# Reshaping a helical minibinder against a DUF2383 domain

The starting design is a 63-residue minibinder that lays its third helix against a DUF2383 domain-containing protein from Gammaproteobacteria, with support from its second helix. Every structure and effect described here is predicted, and none comes from a binding measurement.

Target sequence: MSETACFLHDLIQISRDGTEFYEEAARTVSDKKLSRVFTDMAKAKTTLADNLLVELKPGTKPGAKSIDLVSDVVQTYAGIGRGFKAVNSAHITAMEQSETQIQGSLQKVVMDRDNSFVIRVLAKQYVHTAENLKAELRSRKRSLA

Starting design: MSSKAQRVIELAAKAVKAEGKNYTLDELFDRFRDELKAAGVDGITSYELEDLAMEFTMRVLND

Modelled complex:
């Protein structure tokens, strides 16, 4: 069983969980600029999940237990999850940290030449997009002060 | 590695972006290989080829 295929399943799940989180945040937050950033975060994650799913080989089974990344991301979203009208600097910092963890894992996908070119491009494109969105989050965090 | 290869992929990425067409990733890879072949670029290892293909693709996708 390919370790790559198991990891892709986890990345798809994390991305779909993030889509749900950021779509709810976008719908709820009153700051229009934050709402736009959260919408773009959700779109980036939906794009990654959908494109990775296309690249999974038929008959590939979900593999070993979820890695610590899945648990950490789920706990971060749960920890933020209920205060979207009054998003504060600590919420943004937690979002940034979660994205940094996800990007670290995707950089491993980019660097692993056993992954197909398409999978490596999808990972690299997400990292590029997410870094831009993290910079927008950081800018909005400064505005909250 | 090769400055010729780097120049070829820079010009090819500009050309693809100017065409305004939606390419799949497989089509971009095929275009990349065609451009290197047309320019007579040789002596590239498999790892260098993959790195150049990634750079070409990222230039097309992100300007």
């Amino acid at each position: 069983m390919s370790e790559t295929a198991c990891f892709l399943h986890d990345l798809i799940q994390i991305s779909r969980d993030g889509t749900e989180f950021y779509e709810e945040a976008a719908r709820t937050v009153s700051d229009k600029k934050l709402s736009r950033v959260f919408t773009d975060m959700a779109k980036a994650k939906t794009t990654l999940a959908d494109n990775l799913l296309v690249e999974l080989k038929p008959g590939t089974k979900p593999g070993a237990k979820s890695i610590d990344l899945v648990s950490d991301v789920v706990q971060t979203y749960a920890g933020i999850g209920r205060g979207f009208k009054a998003v504060n600097s600590a919420h943004i910092t937690a979002m940034e940290q979660s994205e940094t963890q996800i990007q670290g894992s995707l950089q491993k996908v980019v660097m692993d030449r056993d992954n197909s070119f398409v999978i490596r491009v999808l990972a690299k494109q997400y990292v590029h997009t997410a870094e831009n969105l993290k910079a927008e989050l950081r800018s909005r965090k400064r505005s909250l002060a | 590695m090769s400055s010729k290869a780097q120049r070829v992929i820079e010009l090819a990425a500009k050309a693809v972006k100017a065409e305004g067409k939606n390419y799949t990733l497989d089509e971009l890879f095929d275009r990349f290989r065609d451009e290197l072949k047309a320019a007579g670029v040789d002596g590239i290892t498999s790892y260098e080829l993959e790195d150049l293909a990634m750079e070409f693709t990222m230039r097309v996708l992100n300007d």

The binder's Y47, E50 and D51 gather around the target's loop residue R113. In the middle, its L25, F29, A53, M54 and T57 cover a hydrophobic patch formed by F117, V118 and V121. Farther along, its M58, L61 and N62 meet K124, Q125 and H128.

Residues numbered above 100 belong to the target, and the rest to the binder unless stated. Each candidate is compared with its parent sequence, the best design up to that point.

## Along the third helix

The first candidate changes F to V at position 29, Y to E at 47 and N to K at 62. F29 rests on F117 and Y47 on R113, while N62 hydrogen-bonds to Q125 and touches H128. Computed binding drops sharply, and no reliable pose emerges. Losing two aromatic contacts and a hydrogen bond together may be too much.

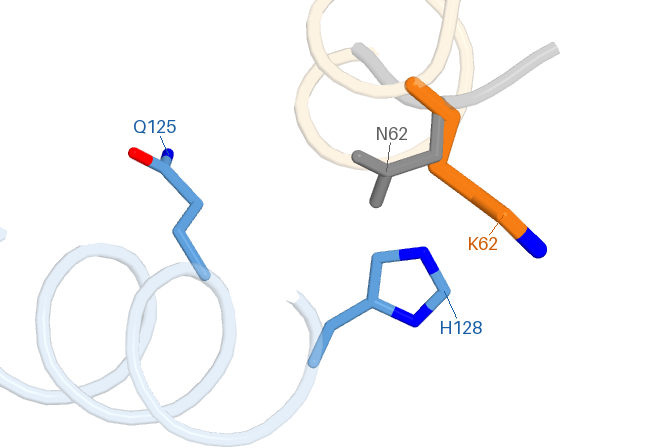
N to K at position 62 near Q125 and H128, with the old side chain in gray, the new one in orange and target residues in blue. In every panel, a dashed line is a polar contact in that particular model; the text follows the consensus of the predictions, so the two can differ.

Next come E to N at position 50 and A to Q at 53. E50 forms salt bridges with R113 and R120, and A53 sits against F117. The pair ranks worse. Its placement is uncertain, but giving up the salt bridges is a plausible cost in this parent.

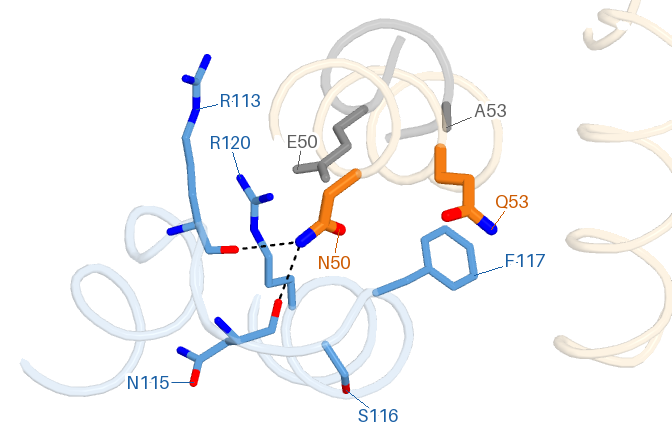
E to N at position 50 and A to Q at 53, with R113, N115, F117 and R120.

M to F at position 54 replaces a central residue that touches F117, R120, V121 and K124. Predicted binding is weaker, with no dependable pose. A rigid ring may fit these surroundings less easily than flexible methionine.

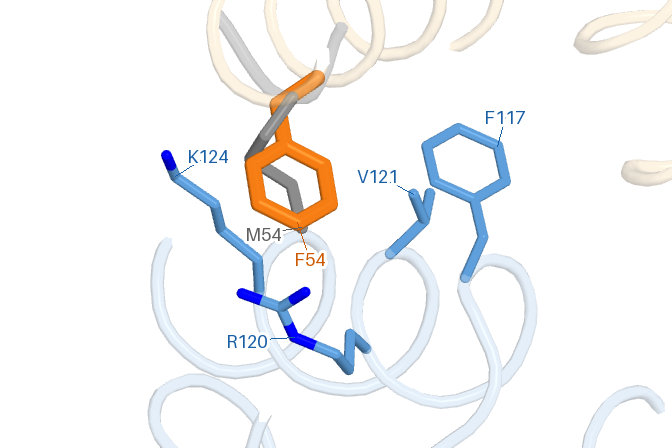
M to F at position 54 among F117, R120, V121 and K124.

One turn along, M to Y at position 58 alters a contact with K124. The mutation is predicted to be damaging. The model cannot place the binder confidently, so tyrosine's bulk is only a suspected cause.

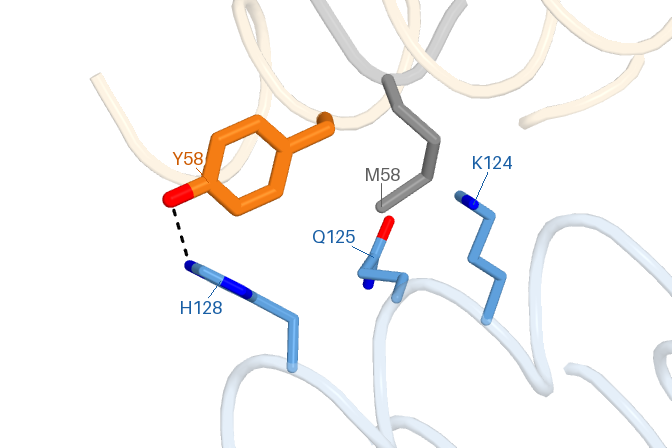
M to Y at position 58 beside K124, Q125 and H128.

Another candidate combines Y to R at position 47 with M to F at 54, changing the contacts with R113 and the central patch. It ranks worse and lacks a convincing pose. Arginine could repel R113, although the phenylalanine is already unfavorable alone.

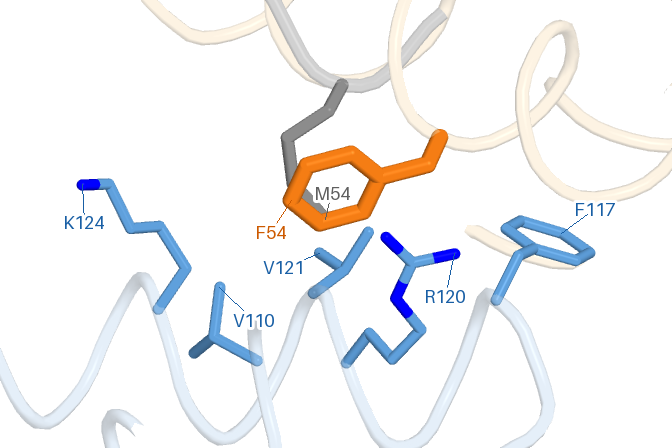
M to F at position 54, with V110, F117, R120, V121 and K124.

Y to F at position 47, E to D at 50 and M to L at 58 are conservative swaps in residues facing R113, R120 and K124. Computed binding goes down, and the pose is unresolved. Aspartate's shorter reach might strain the salt bridges, but the three effects cannot be separated.

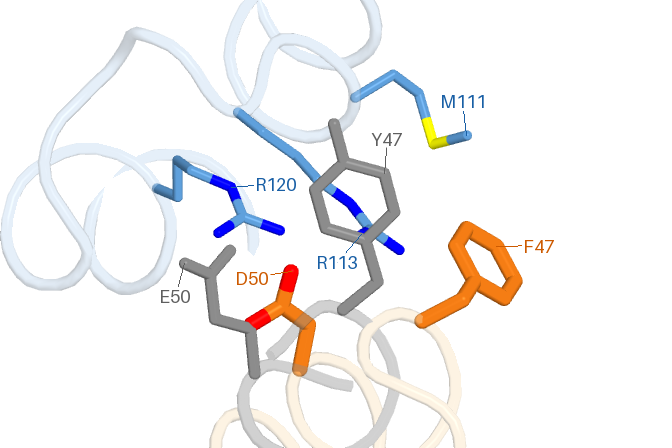
E to D at position 50 and Y to F at 47, near M111, R113 and R120.

## The Q125 end and the arginine pair

L to W at position 61 enlarges a residue that leans on Q125. This candidate ranks better and becomes the parent sequence. W61 reaches V121 as well as Q125, and M58 picks up Q125, although F29 slips off F117. The broad indole ring probably covers this end of the site more fully.

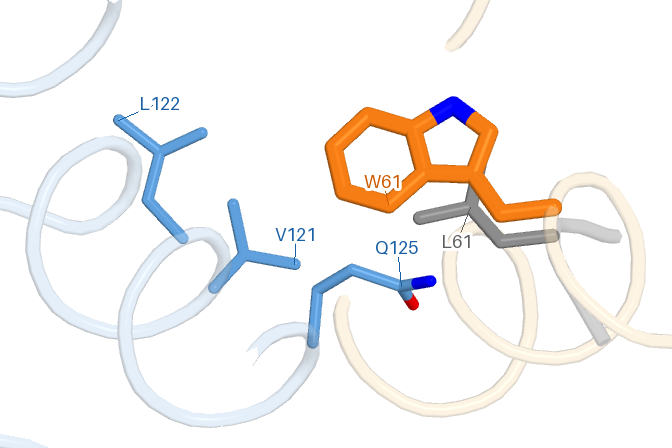
L to W at position 61 beside V121, L122 and Q125.

With W61 in place, the next mutations are Y to F at position 47, E to K at 50 and M to L at 58. The old residues touch R113, the R113 and R120 pair, and the stretch from K124 to H128, respectively. Predicted binding is much weaker, with no trustworthy pose. A lysine facing two arginines is the likeliest problem, since it turns attraction into repulsion.

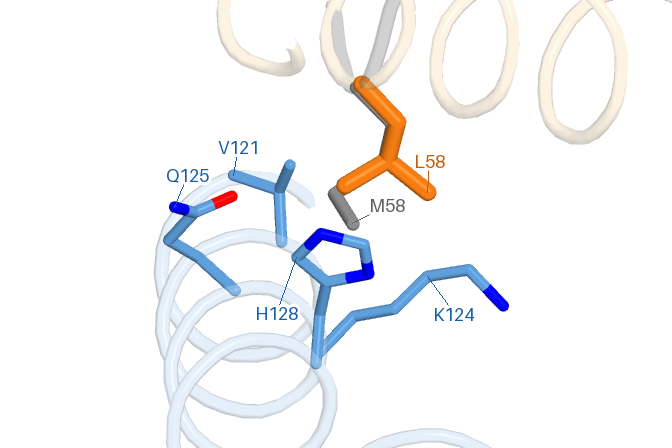
M to L at position 58, overlaid on the parent's pose with V121, K124, Q125 and H128.

E to N at position 50 and A to Q at 53 now return, again replacing the arginine salt bridges and a small contact with F117. This time computed binding goes up, and both are kept. N50 hydrogen-bonds to the backbone of R113, N115 and F117 and also to R120, while Q53 lies against F117. D51 adds a salt bridge to R120, and Y47 a hydrogen bond to D114.

Asparagine's amide can donate hydrogen bonds to backbone carbonyls, which a charged glutamate cannot. Only W61 separates this candidate from the earlier attempt, so the tryptophan may steady a pose in which those bonds can form.

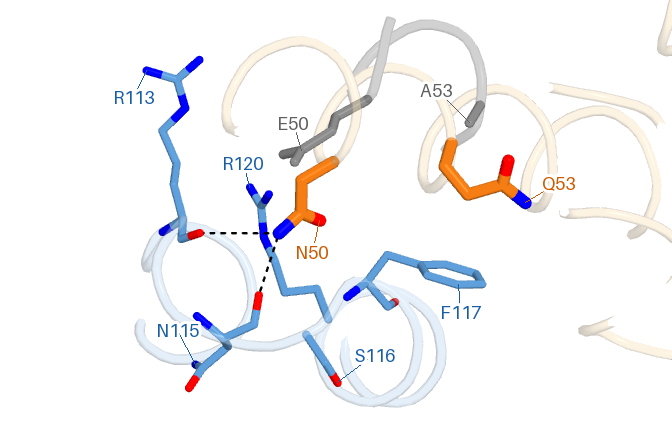
E to N at position 50 and A to Q at 53, alongside R113, N115, S116, F117 and R120.

## The central patch and the second helix

M to F at position 54 is paired with M to L at 58. Both methionines touch V121 and K124, with M54 also reaching V110 and R120, and M58 reaching Q125 and H128. The result ranks far worse and has no settled pose. Two less adaptable side chains may pack poorly in this parent.

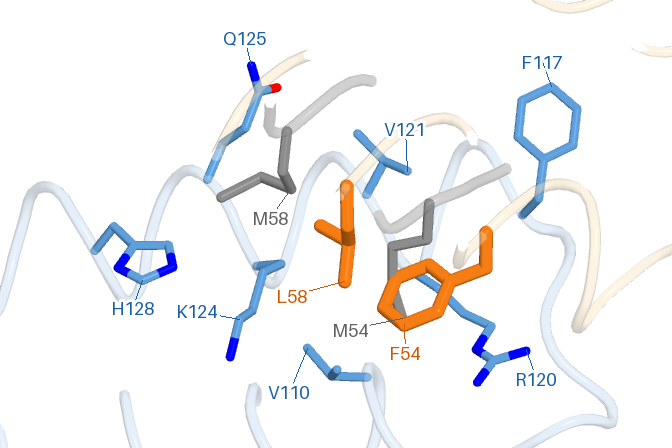
M to F at position 54 and M to L at 58, with target residues including V110, V121, K124 and H128.

The following candidate changes S to P at position 3, D to H at 26 and F to G at 29. Of these, only F29 has a steady target contact, with F117. The combination is predicted to be advantageous and is carried forward. None of the new residues holds the target consistently, but T57 now meets F117. Removing the ring may let the third helix settle differently, though the contacts do not really explain the gain.

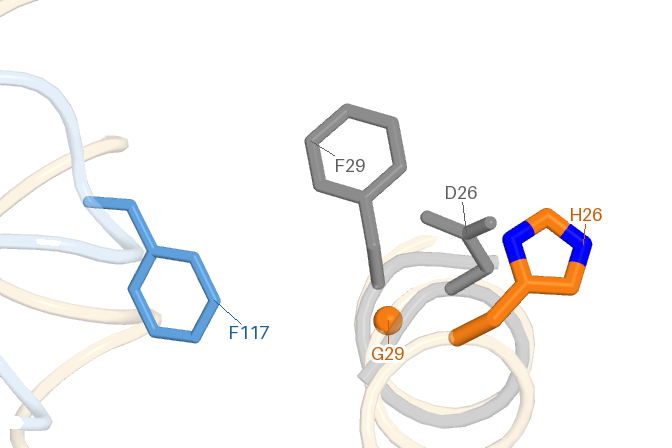
F to G at position 29 and D to H at 26, with F117.

On this parent, Y to R at position 47 and M to F at 54 are tried together again. Y47 now touches R113 and hydrogen-bonds to D114, while M54 spans V110, F117, R120, V121 and K124. Computed binding falls steeply, leaving no credible pose. Losing tyrosine's hold on the loop could contribute.

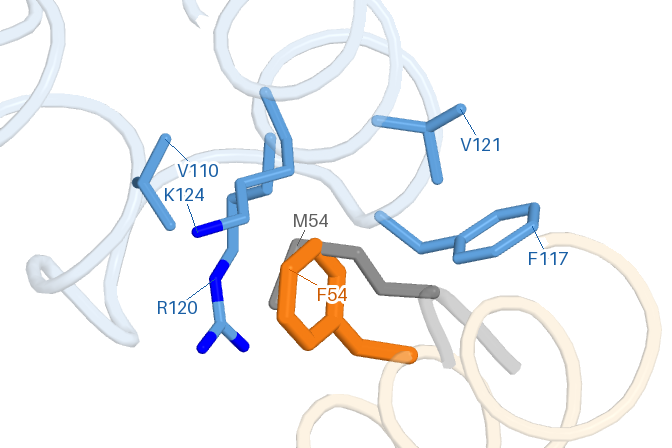
M to F at position 54 amid V110, F117, R120, V121 and K124.

M to F at position 54 is then made alone, against those same neighbors. It too ranks far worse. F54 keeps most of methionine's partners but misses F117, while M58 loses Q125 and H128, and N50 no longer packs against R120. The ring seems to disturb packing on either side.

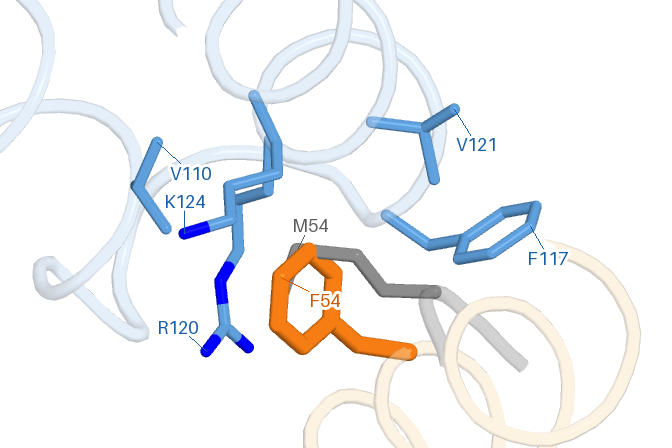
The single mutation M to F at position 54, with V110, F117, R120, V121 and K124.

Next, M to F at position 54 comes with T to S at 57 and M to L at 58. Beside the central M54, T57 touches F117 and V121, and M58 runs from V121 to H128. Predicted binding is stronger, making this the new parent sequence.

F54 contacts V110, R120, V121 and K124, L58 rests on V121 and K124, and S57 only grazes the target. In the second helix, L25 gains V121 and L122, and H26 hydrogen-bonds to the target's E55. The smaller serine may give the ring room. However, the earlier F54 and L58 pair also lacked the mutations at 3, 26 and 29, so serine cannot take sole credit.

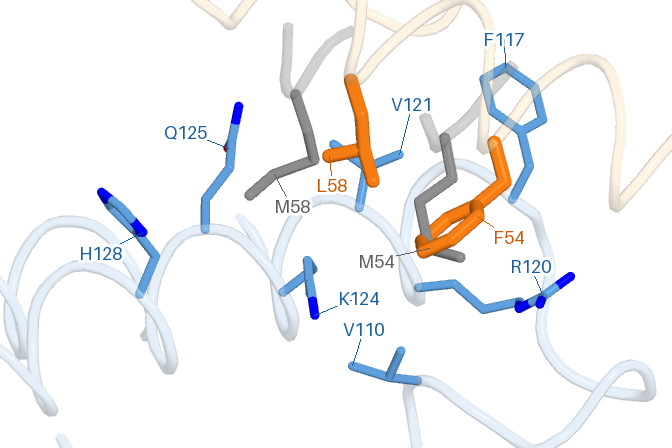
M to F at position 54 and M to L at 58, facing target residues including V110, R120, V121 and K124.

## The loop and the neighboring helix face

G to R at position 29 and N to L at 50 replace a glycine that barely reaches F117 and an asparagine bonded to R120 and the backbone of R113 and N115. The pair is predicted to be very damaging, and no clear pose remains. Leucine's side chain cannot make those hydrogen bonds, and arginine may crowd F117.

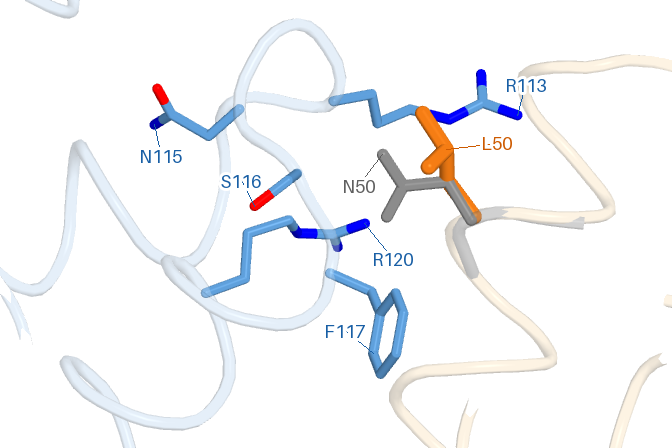
N to L at position 50, overlaid on the parent's pose near R113, N115, F117 and R120.

Another candidate changes E to A at position 48, N to V at 50 and F to Y at 54. E48 only brushes R113, whereas N50 bonds to the loop and F54 fills the center. It ranks far worse, without a reliable placement. Valine removes the amide, and tyrosine may push a hydroxyl into greasy surroundings.

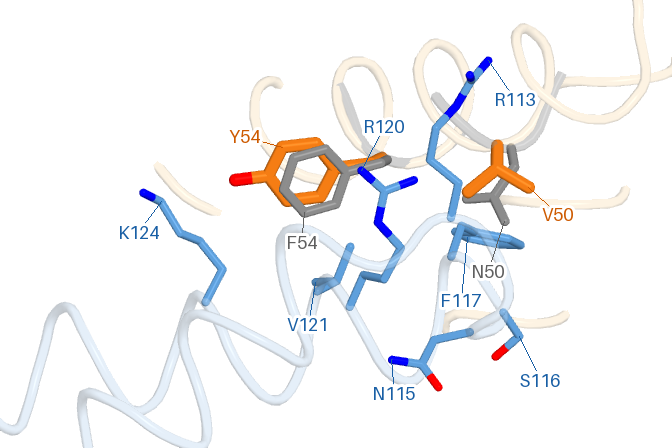
N to V at position 50 and F to Y at 54, overlaid on the parent's pose with R113, N115, R120, V121 and K124.

F to V at position 54 shrinks the residue lying between V110, R120, V121 and K124. Computed binding goes down. V54 touches F117, R120 and V121 but falls short of V110 and K124, suggesting that this position needs reach as well as hydrophobicity.

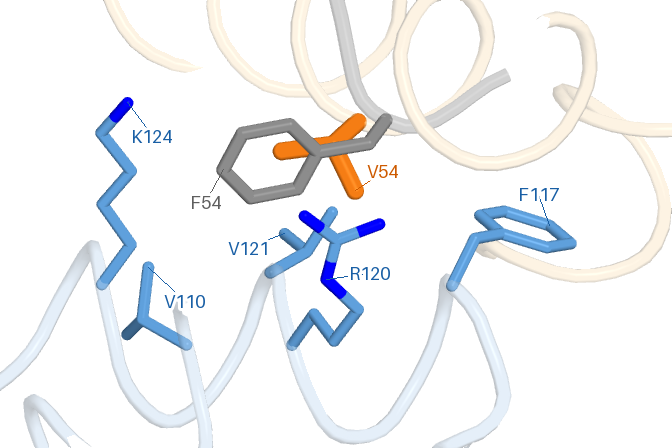
F to V at position 54, with V110, F117, R120, V121 and K124.

H to R at position 26, N to Q at 50 and W to T at 61 alter the contacts with the target's E55 and V118, the loop, and Q125 and H128, respectively. Predicted binding is far weaker. R26 finds no steady partner, Q50 hardly meets the loop, and Y47 loses its backbone hydrogen bond to R113. T61 hydrogen-bonds to Q125 but offers much less surface. Glutamine may be too long for asparagine's niche, though any of the three could be responsible.

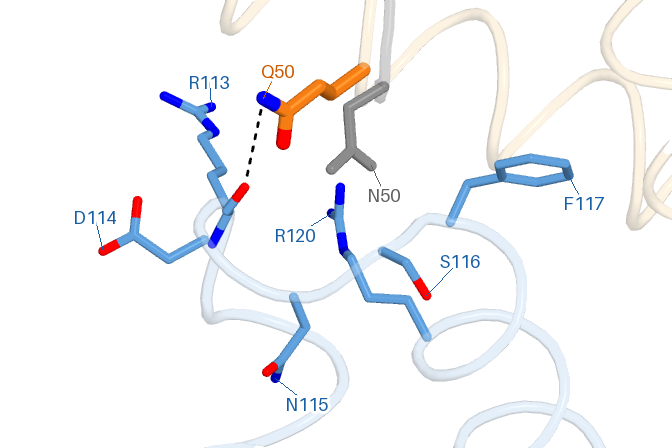
N to Q at position 50 beside R113, D114, N115, F117 and R120.

F to Q at position 54 and L to I at 58 change two residues that share V121 and K124. This candidate ranks much worse, and its pose is uncertain. A polar amide probably suits the center poorly, and beta-branched isoleucine is less comfortable in a helix than leucine.

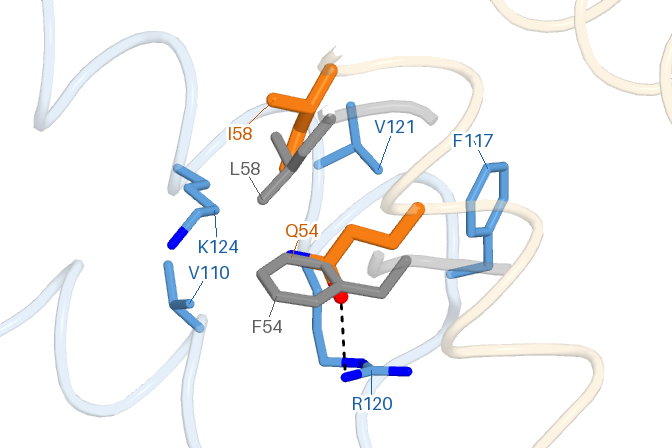
F to Q at position 54 and L to I at 58, with V110, F117, R120, V121 and K124.

## What this target wants

The best design is the candidate that introduces F54, S57 and L58, on top of P3, H26, G29, N50, Q53 and W61. It ranks far better than the start, and its interface is predicted with confidence.

Final design: MSPKAQRVIELAAKAVKAEGKNYTLHELGDRFRDELKAAGVDGITSYELNDLQFEFSLRVWND

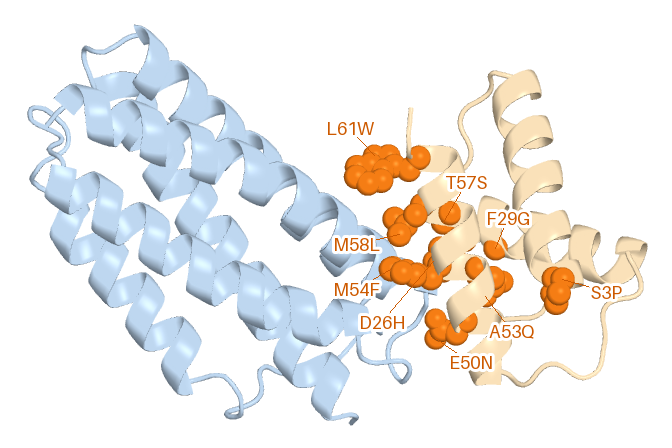
The final complex, with the target in pale blue, the binder in pale orange and side chains that differ from the start as orange spheres.

At the target's loop, the predictions favor tyrosine at 47 against R113 and D114, and an acidic D51 between R113 and R120. Position 50 does best with a short amide that bonds to the backbone, provided W61 is present and Q53 accompanies it on F117. Every candidate with a positive or hydrophobic residue at 50, or a charged one at 47, ranks worse, though all carry other mutations too.

In the center, the predictions favor a long or broad hydrophobic side chain at 54, spanning V110 to K124, over a short or polar one. Phenylalanine helps only alongside S57 and L58, and is otherwise best avoided. L25 covers V118, V121 and L122, H26 reaches the target's E55, and a large aromatic at 61 covers Q125 and H128. These preferences depend on one another, so a mutation that loses in one parent can be worth trying again after the interface changes.